Side-chain changes in a nanobody against a UPF0033 domain

The nanobody covered a mostly helical surface of a UPF0033 domain-containing protein from Aquificota, where leucines and a valine lay among arginines, next to a loop with two prolines. All structures and binding outcomes described here were computed predictions, and none was measured experimentally.

Target sequence: MGRVIRLDVRDMEPPQPLVEISRRLGELEEGDRLEVLGSRPFVNLIPRLEELGFKYSIEEVEEGYLLTVER

Starting nanobody: QVQLVESGGGLVQAGGSLRLSCAASGRTSDIFAFGWFRQAPGKEREFVAVVVAAFFIIDYAHSVKGRFTISRDNAKNTVYLQMNSLKPEDTAVYYCAVALKWSQSSEFDYWGQGTQVTVSS

Backbone model:
Amino acid sequence: MGRVIRLDVRDMEPPQPLVEISRRLGELEEGDRLEVLGSRPFVNLIPRLEELGFKYSIEEVEEGYLLTVER
Amino acid sequence: QVQLVESGGGLVQAGGSLRLSCAASGRTSDIFAFGWFRQAPGKEREFVAVVVAAFFIIDYAHSVKGRFTISRDNAKNTVYLQMNSLKPEDTAVYYCAVALKWSQSSEFDYWGQGTQVTVSS
Repeated sequence: MGRVIRLDVRDMEPPQPLVEISRRLGELEEGDRLEVLGSRPFVNLIPRLEELGFKYSIEEVEEGYLLTVER
Repeated sequence: QVQLVESGGGLVQAGGSLRLSCAASGRTSDIFAFGWFRQAPGKEREFVAVVVAAFFIIDYAHSVKGRFTISRDNAKNTVYLQMNSLKPEDTAVYYCAVALKWSQSSEFDYWGQGTQVTVSS
């Protein structure tokens, strides 16, 4: 069973959300899941997640957008 | 300990292009991300572009998206900012900055001295 790493970037100004998400991606191991709550869709991040082989989903939720990433 | 030197600034007509360079030296293996920021007279410093070195993840400020391109030469520890379709409102001192791998914050740890970009109408 892996860890679930949760990050809330709704109160951050660019480029802080990207830097924080990237730090957490670097900590992610097999079986871990990263959950990121943001104010906007993560559309600029998607091509890199795909290129790097991460599994991901983006869901609009009541509080904003939830990005889920797995190795 | 990282030192950053910007170059490539200058005077250019609106609609023109410039390419800024930022050469990093010192403990460059500690760099996690490179950023470009700018500050116009009487305004606060603002974000322009960022690249996360390990994942090659890039983002831009809305005001420069589609006109500016950040790129990196890993072999030279140099990051570039290609600025196209320049406007008078792009006039500012442009700063290169780095965030370290060990930093516990999203803030940038080392900053260059800046290079002036002036766009005349």

Residues were numbered sequentially along each chain, not by an antibody scheme. At the start, binder F37, F47, V50 and F108 gathered around target P15, while F32 in CDR1 lay against target V19, S22 and R23. CDR2 covered the leucines, and the CDR3 backbone hydrogen-bonded to target R23. Each mutant was made from the best design so far and compared with it, and its changes were carried forward only where stated.

1. The first mutant combined I57->A in CDR2 with S103->N in CDR3. I57 had rested on target L18, L45 and R48, while S103 had grazed target R23. Predicted binding was about the same. A57 kept only target L18, and N103 formed a backbone hydrogen bond with R23. Either the lost packing mattered little or the new bond offset it.

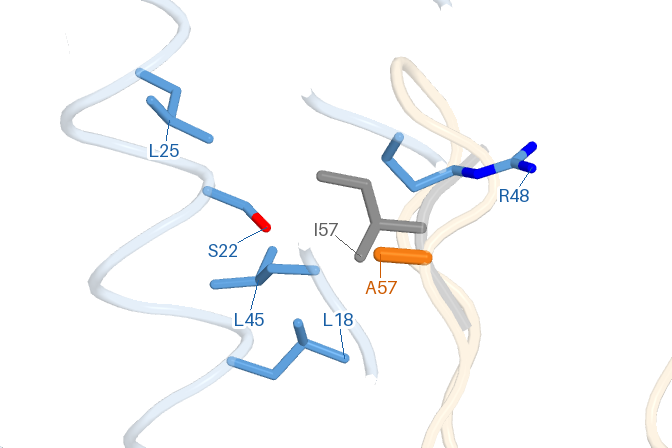
I57->A near target L18, L45 and R48, with the old side chain gray, the new one orange and target residues blue. Throughout, dashed lines are the polar contacts of just the one model drawn; only those that persist from model to model count as bonds in the text.

2. V50->F in CDR2 and A99->Y in CDR3 enlarged residues that had touched target P15 and, faintly, R23, respectively. This mutant was predicted to bind worse. F50 added target L18 and V19, and Y99 met V19 and hydrogen-bonded to target E20. However, binder F32 lost V19 and binder L100 lost its bond to R23, suggesting that the rings displaced useful contacts.

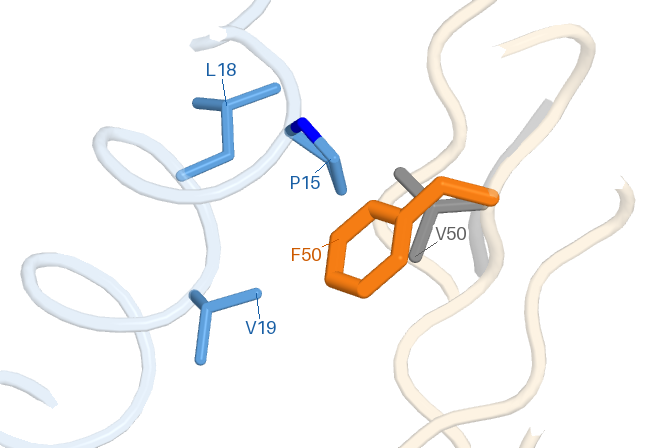
V50->F beside target P15, L18 and V19.

3. F32->M replaced the ring lying on target V19, S22 and R23, and F56->I replaced a CDR2 residue that had brushed target R48. Predicted binding was weaker. M32 no longer reached S22, although I56 gained a backbone hydrogen bond to R48. A flexible methionine may have covered the helix less well than a flat ring.

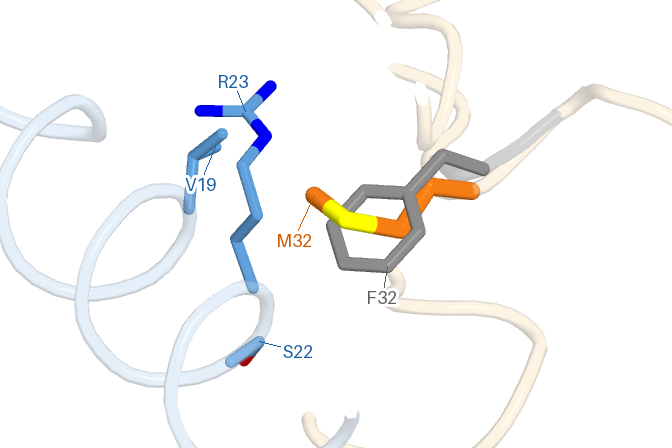
F32->M with target V19, S22 and R23.

4. In CDR2, V52->I lengthened a side chain resting on target S22, and F56->G removed the ring that had skimmed target R48. The pair was expected to enhance affinity and was carried forward. I52 reached target L18 and V19 as well as S22, while G56 remained marginal. The extra methyl group plausibly improved nonpolar packing, though the glycine may also have contributed.

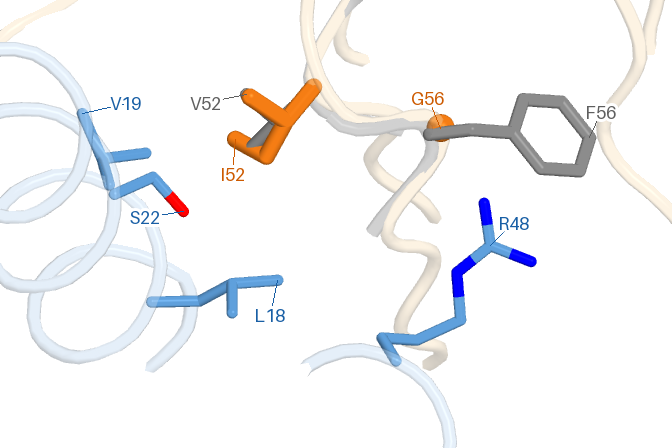
V52->I and F56->G with target L18, V19, S22 and R48.

5. I52->A shortened the side chain spanning target L18, V19 and S22, and S105->Q altered a CDR3 residue with a backbone hydrogen bond to target R23. The mutant scored far below the best design so far. A52 scarcely reached L18 and S22, and Q105 made no lasting contact. Both a gap over the helix and the missing bond could have been costly.

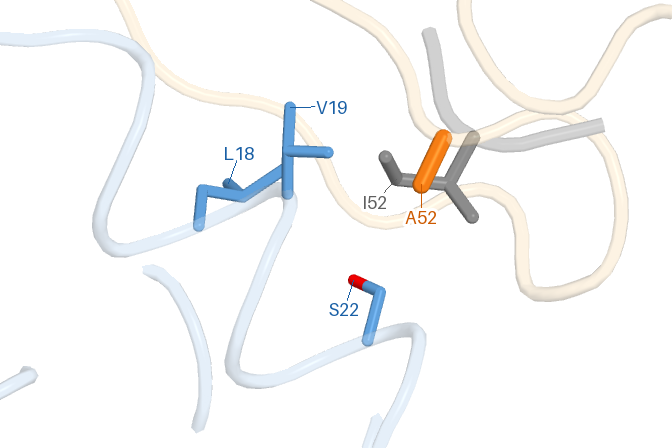
I52->A opposite target L18, V19 and S22.

6. F32->Y added a hydroxyl to the ring on target V19, S22 and R23. It came with S106->Y in CDR3, where serine had touched target Q16 and E20, with a backbone hydrogen bond to the latter. Predicted binding was much weaker. Y32 hydrogen-bonded to the target backbone at S22 and R23 but left V19, while Y106 reached target M12 and moved its bond to Q16. Binder I57 lost target L45 and binder K101 its bond to R23, so the added bulk may have shifted the interface.

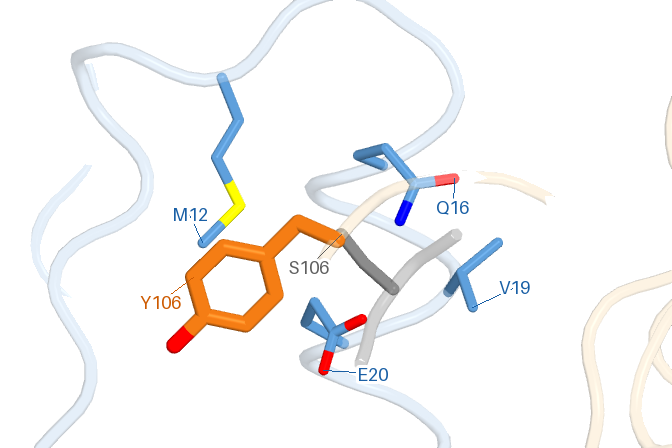
S106->Y among target M12, Q16, V19 and E20.

7. I52->Y put a ring where isoleucine had met target L18, V19 and S22, and S105->E put a charge where serine had bonded to target R23. The mutant was predicted to bind far worse. It could not be placed reliably on the target, leaving no contacts to interpret. Tyrosine may simply have been too large.

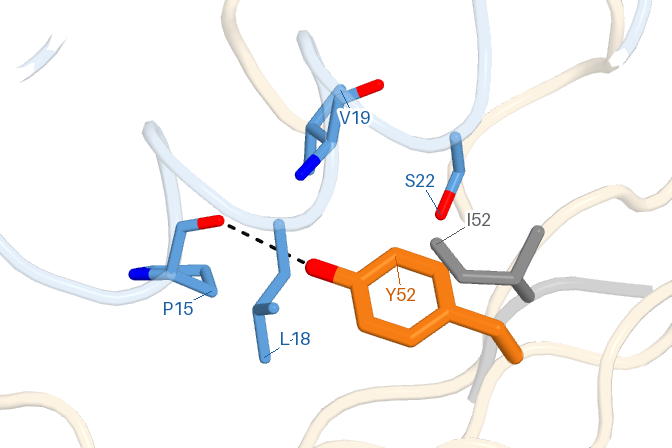
I52->Y with target P15, L18, V19 and S22.

8. S103->R and S105->T changed two CDR3 serines, the first lightly touching target R23 and the second sharing a backbone hydrogen bond with it. The mutant scored about level with the best design so far. Both new residues made backbone hydrogen bonds to R23, an interaction that probably depended little on these particular side chains.

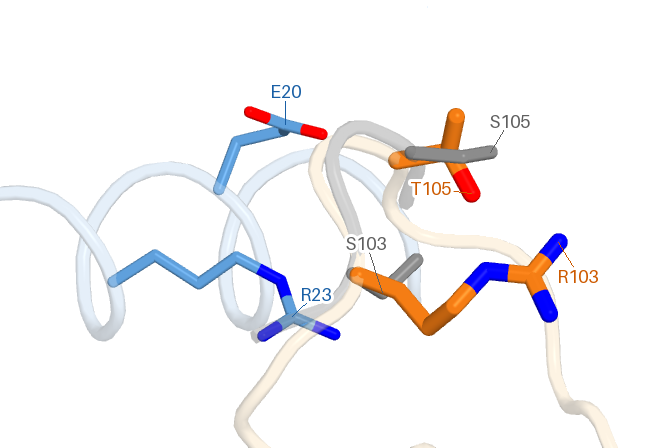
S103->R and S105->T near target E20 and R23.

9. I57->Y and A99->S introduced hydroxyls where isoleucine had covered target L18, L45 and R48 and alanine had grazed target R23. Together they were expected to reduce affinity. Y57 traded L45 for target L52, and S99 hydrogen-bonded to R23. A polar group may have been poorly suited to the leucine patch, although the two changes were not separated.

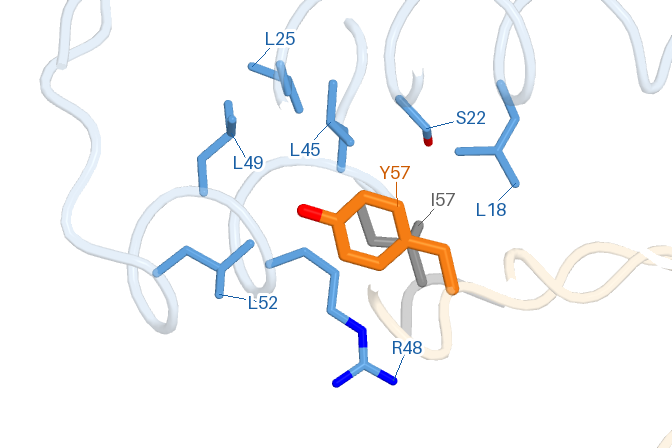
I57->Y amid target L18, L45, R48 and L52.

10. A99->L and W102->S replaced two CDR3 residues that had only brushed target R23. Predicted binding was stronger, and both changes were kept. L99 settled against target V19, while S102 had no stable contact. Binder S103 gained a backbone hydrogen bond to R23, whereas binder L100, K101 and S106 lost theirs to the target. Covering the nonpolar valine may have outweighed those losses, or removing tryptophan may have let the loop settle.

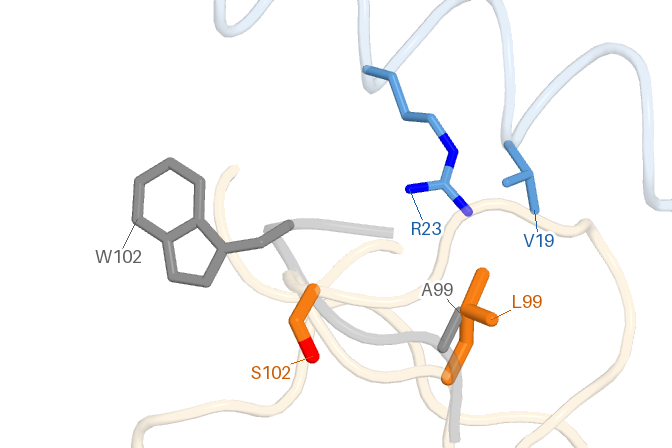
A99->L and W102->S with target V19 and R23.

11. I52->V restored the original residue where isoleucine had touched target L18, V19 and S22, and I57->L reshaped the side chain on target L18, L45 and R48. Expected affinity was essentially unchanged. V52 lost V19, and L57 kept the same partners. Valine thus seemed adequate here, perhaps because binder L99 now also covered V19.

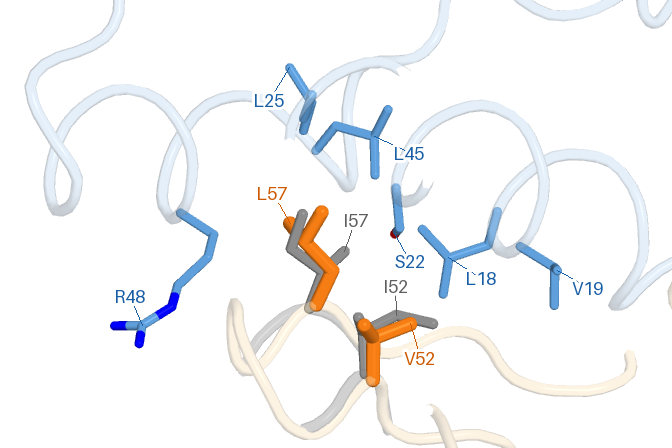
I52->V and I57->L with target L18, V19, S22, L45 and R48.

12. F32->L removed the ring over target V19, S22 and R23, while S105->N replaced a serine bonded to R23. This mutant scored below the best design so far. L32 retained only R23, and N105 hardly touched it. As with methionine, a nonaromatic residue at binder position 32 appeared to cover too little helix, though the lost bond may also have mattered.

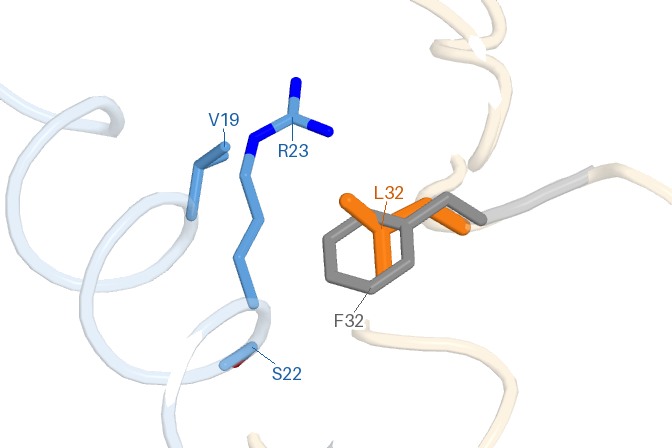
F32->L beside target V19, S22 and R23.

13. F32->N and I52->L altered two residues that had shared target V19 and S22, with F32 also on target R23 and I52 on target L18. A large reduction in affinity was predicted. N32 made only glancing contact, and the new leucine and binder F55 both lost S22. Binder D59 gained L18 and a hydrogen bond to target N44, apparently too little to replace the packing along the helix.

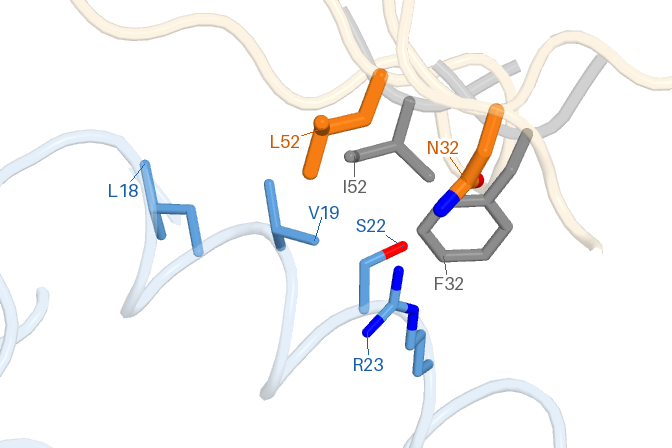
F32->N and I52->L with target L18, V19, S22 and R23.

14. I52->N was paired with F55->I in CDR2. I52 had contacted target L18, V19 and S22, and F55 had lain across target S22, L25, G26 and L52. The mutant was predicted to bind much worse. N52 held only S22, and I55 lost G26 while keeping a backbone hydrogen bond to target R48. An amide probably suited the nonpolar surface poorly, and losing the ring may have added to the cost.

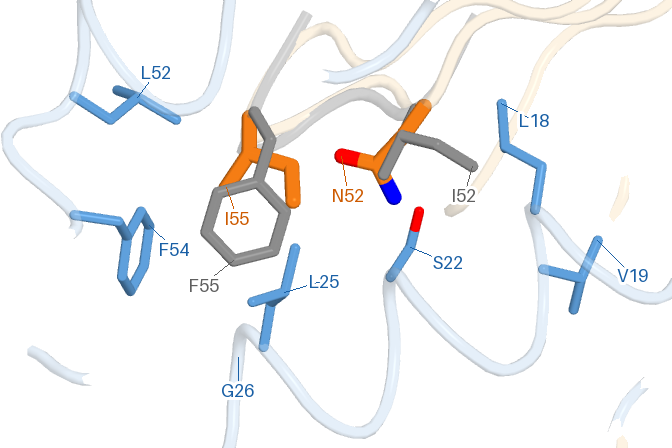
I52->N and F55->I with target L18, V19, S22, L25, G26 and L52.

15. S103->N and S105->G replaced serines that each had a backbone hydrogen bond to target R23. Predicted binding stayed much as it was. Both bonds survived, even with glycine, consistent with the main chain doing the work in this part of CDR3.

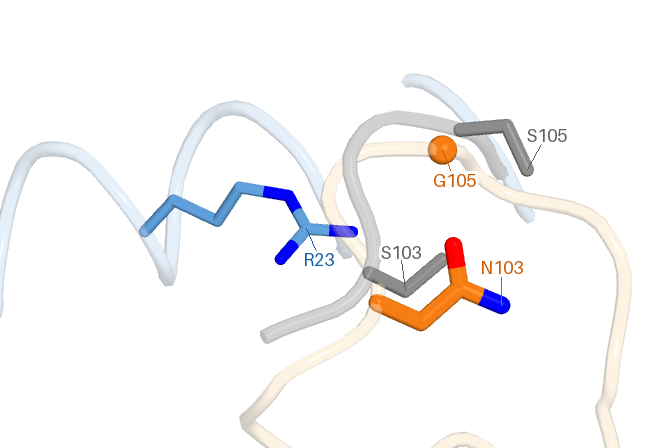
S103->N and S105->G next to target R23.

16. V50->G removed a side chain from target P15, and I57->Y replaced the one on target L18, L45 and R48. Predicted binding was far weaker. G50 merely grazed L18, while Y57 lay against target L18, I21, N44 and L45. The drop exceeded that of the earlier Y57 mutant, suggesting a cost to losing the proline contact, although the mutants also differed elsewhere.

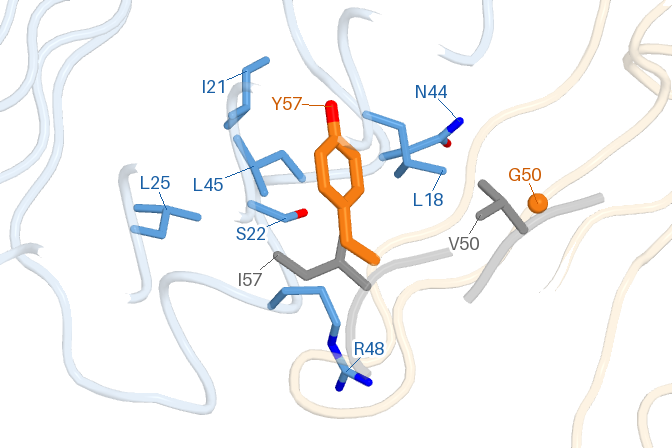
V50->G and I57->Y with target L18, I21, N44, L45 and R48.

17. I57->F and I58->T changed neighbours in CDR2. I57 had sat on target L18, L45 and R48, whereas I58 had scarcely met target L18 and N44. The mutant was predicted to bind better and was retained. F57 added target L25 and L49 to the existing partners, and T58 made a backbone hydrogen bond to N44. A ring without tyrosine's hydroxyl probably filled the leucine patch well, but neither change was tested alone.

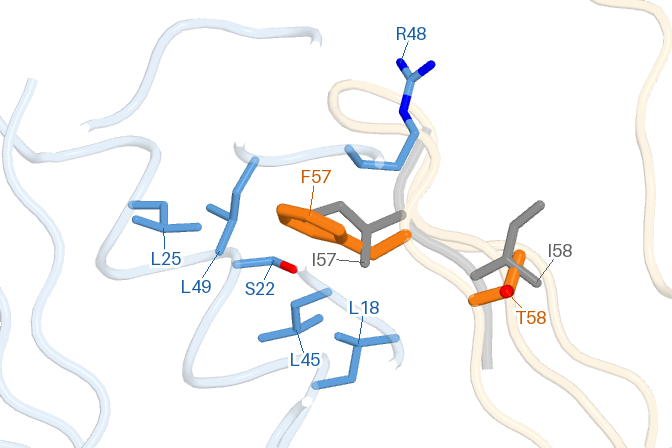
I57->F and I58->T with target L18, L25, L45, R48 and L49.

Mutant 17 was the best design overall, with far stronger predicted binding than the starting nanobody. It carried V52->I, F56->G, I57->F, I58->T, A99->L and W102->S.

Final nanobody: QVQLVESGGGLVQAGGSLRLSCAASGRTSDIFAFGWFRQAPGKEREFVAVVIAAFGFTDYAHSVKGRFTISRDNAKNTVYLQMNSLKPEDTAVYYCAVLLKSSQSSEFDYWGQGTQVTVSS

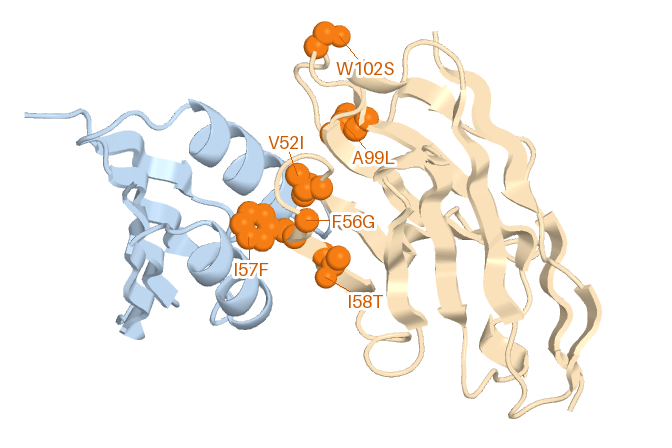
The final complex, with the target pale blue, the binder pale orange and side chains that differ from the start as orange spheres.

The predictions favored close nonpolar coverage of the target helices. Binder F32 spanned target V19, S22 and R23, binder F55 and F57 covered the leucine patch, and binder L99 met V19. Binder position 52 did best with a beta-branched isoleucine or valine, while binder F47, V50 and F108 enclosed target P15. Polar contacts completed the interface: backbone hydrogen bonds to target R23, N44 and R48, and a salt bridge from binder D59 to target R40. Binder positions 103 and 105 tolerated substitutions that left them bonded to R23.

The predictions disfavored mutants with methionine, leucine, asparagine or tyrosine at binder position 32, glycine or phenylalanine at 50, alanine, leucine, asparagine or tyrosine at 52, and tyrosine at 57. Because changes came in pairs, these preferences remained inferences. Overall, well-fitted hydrophobic side chains were favored over hydrogen bonds gained at the expense of existing packing.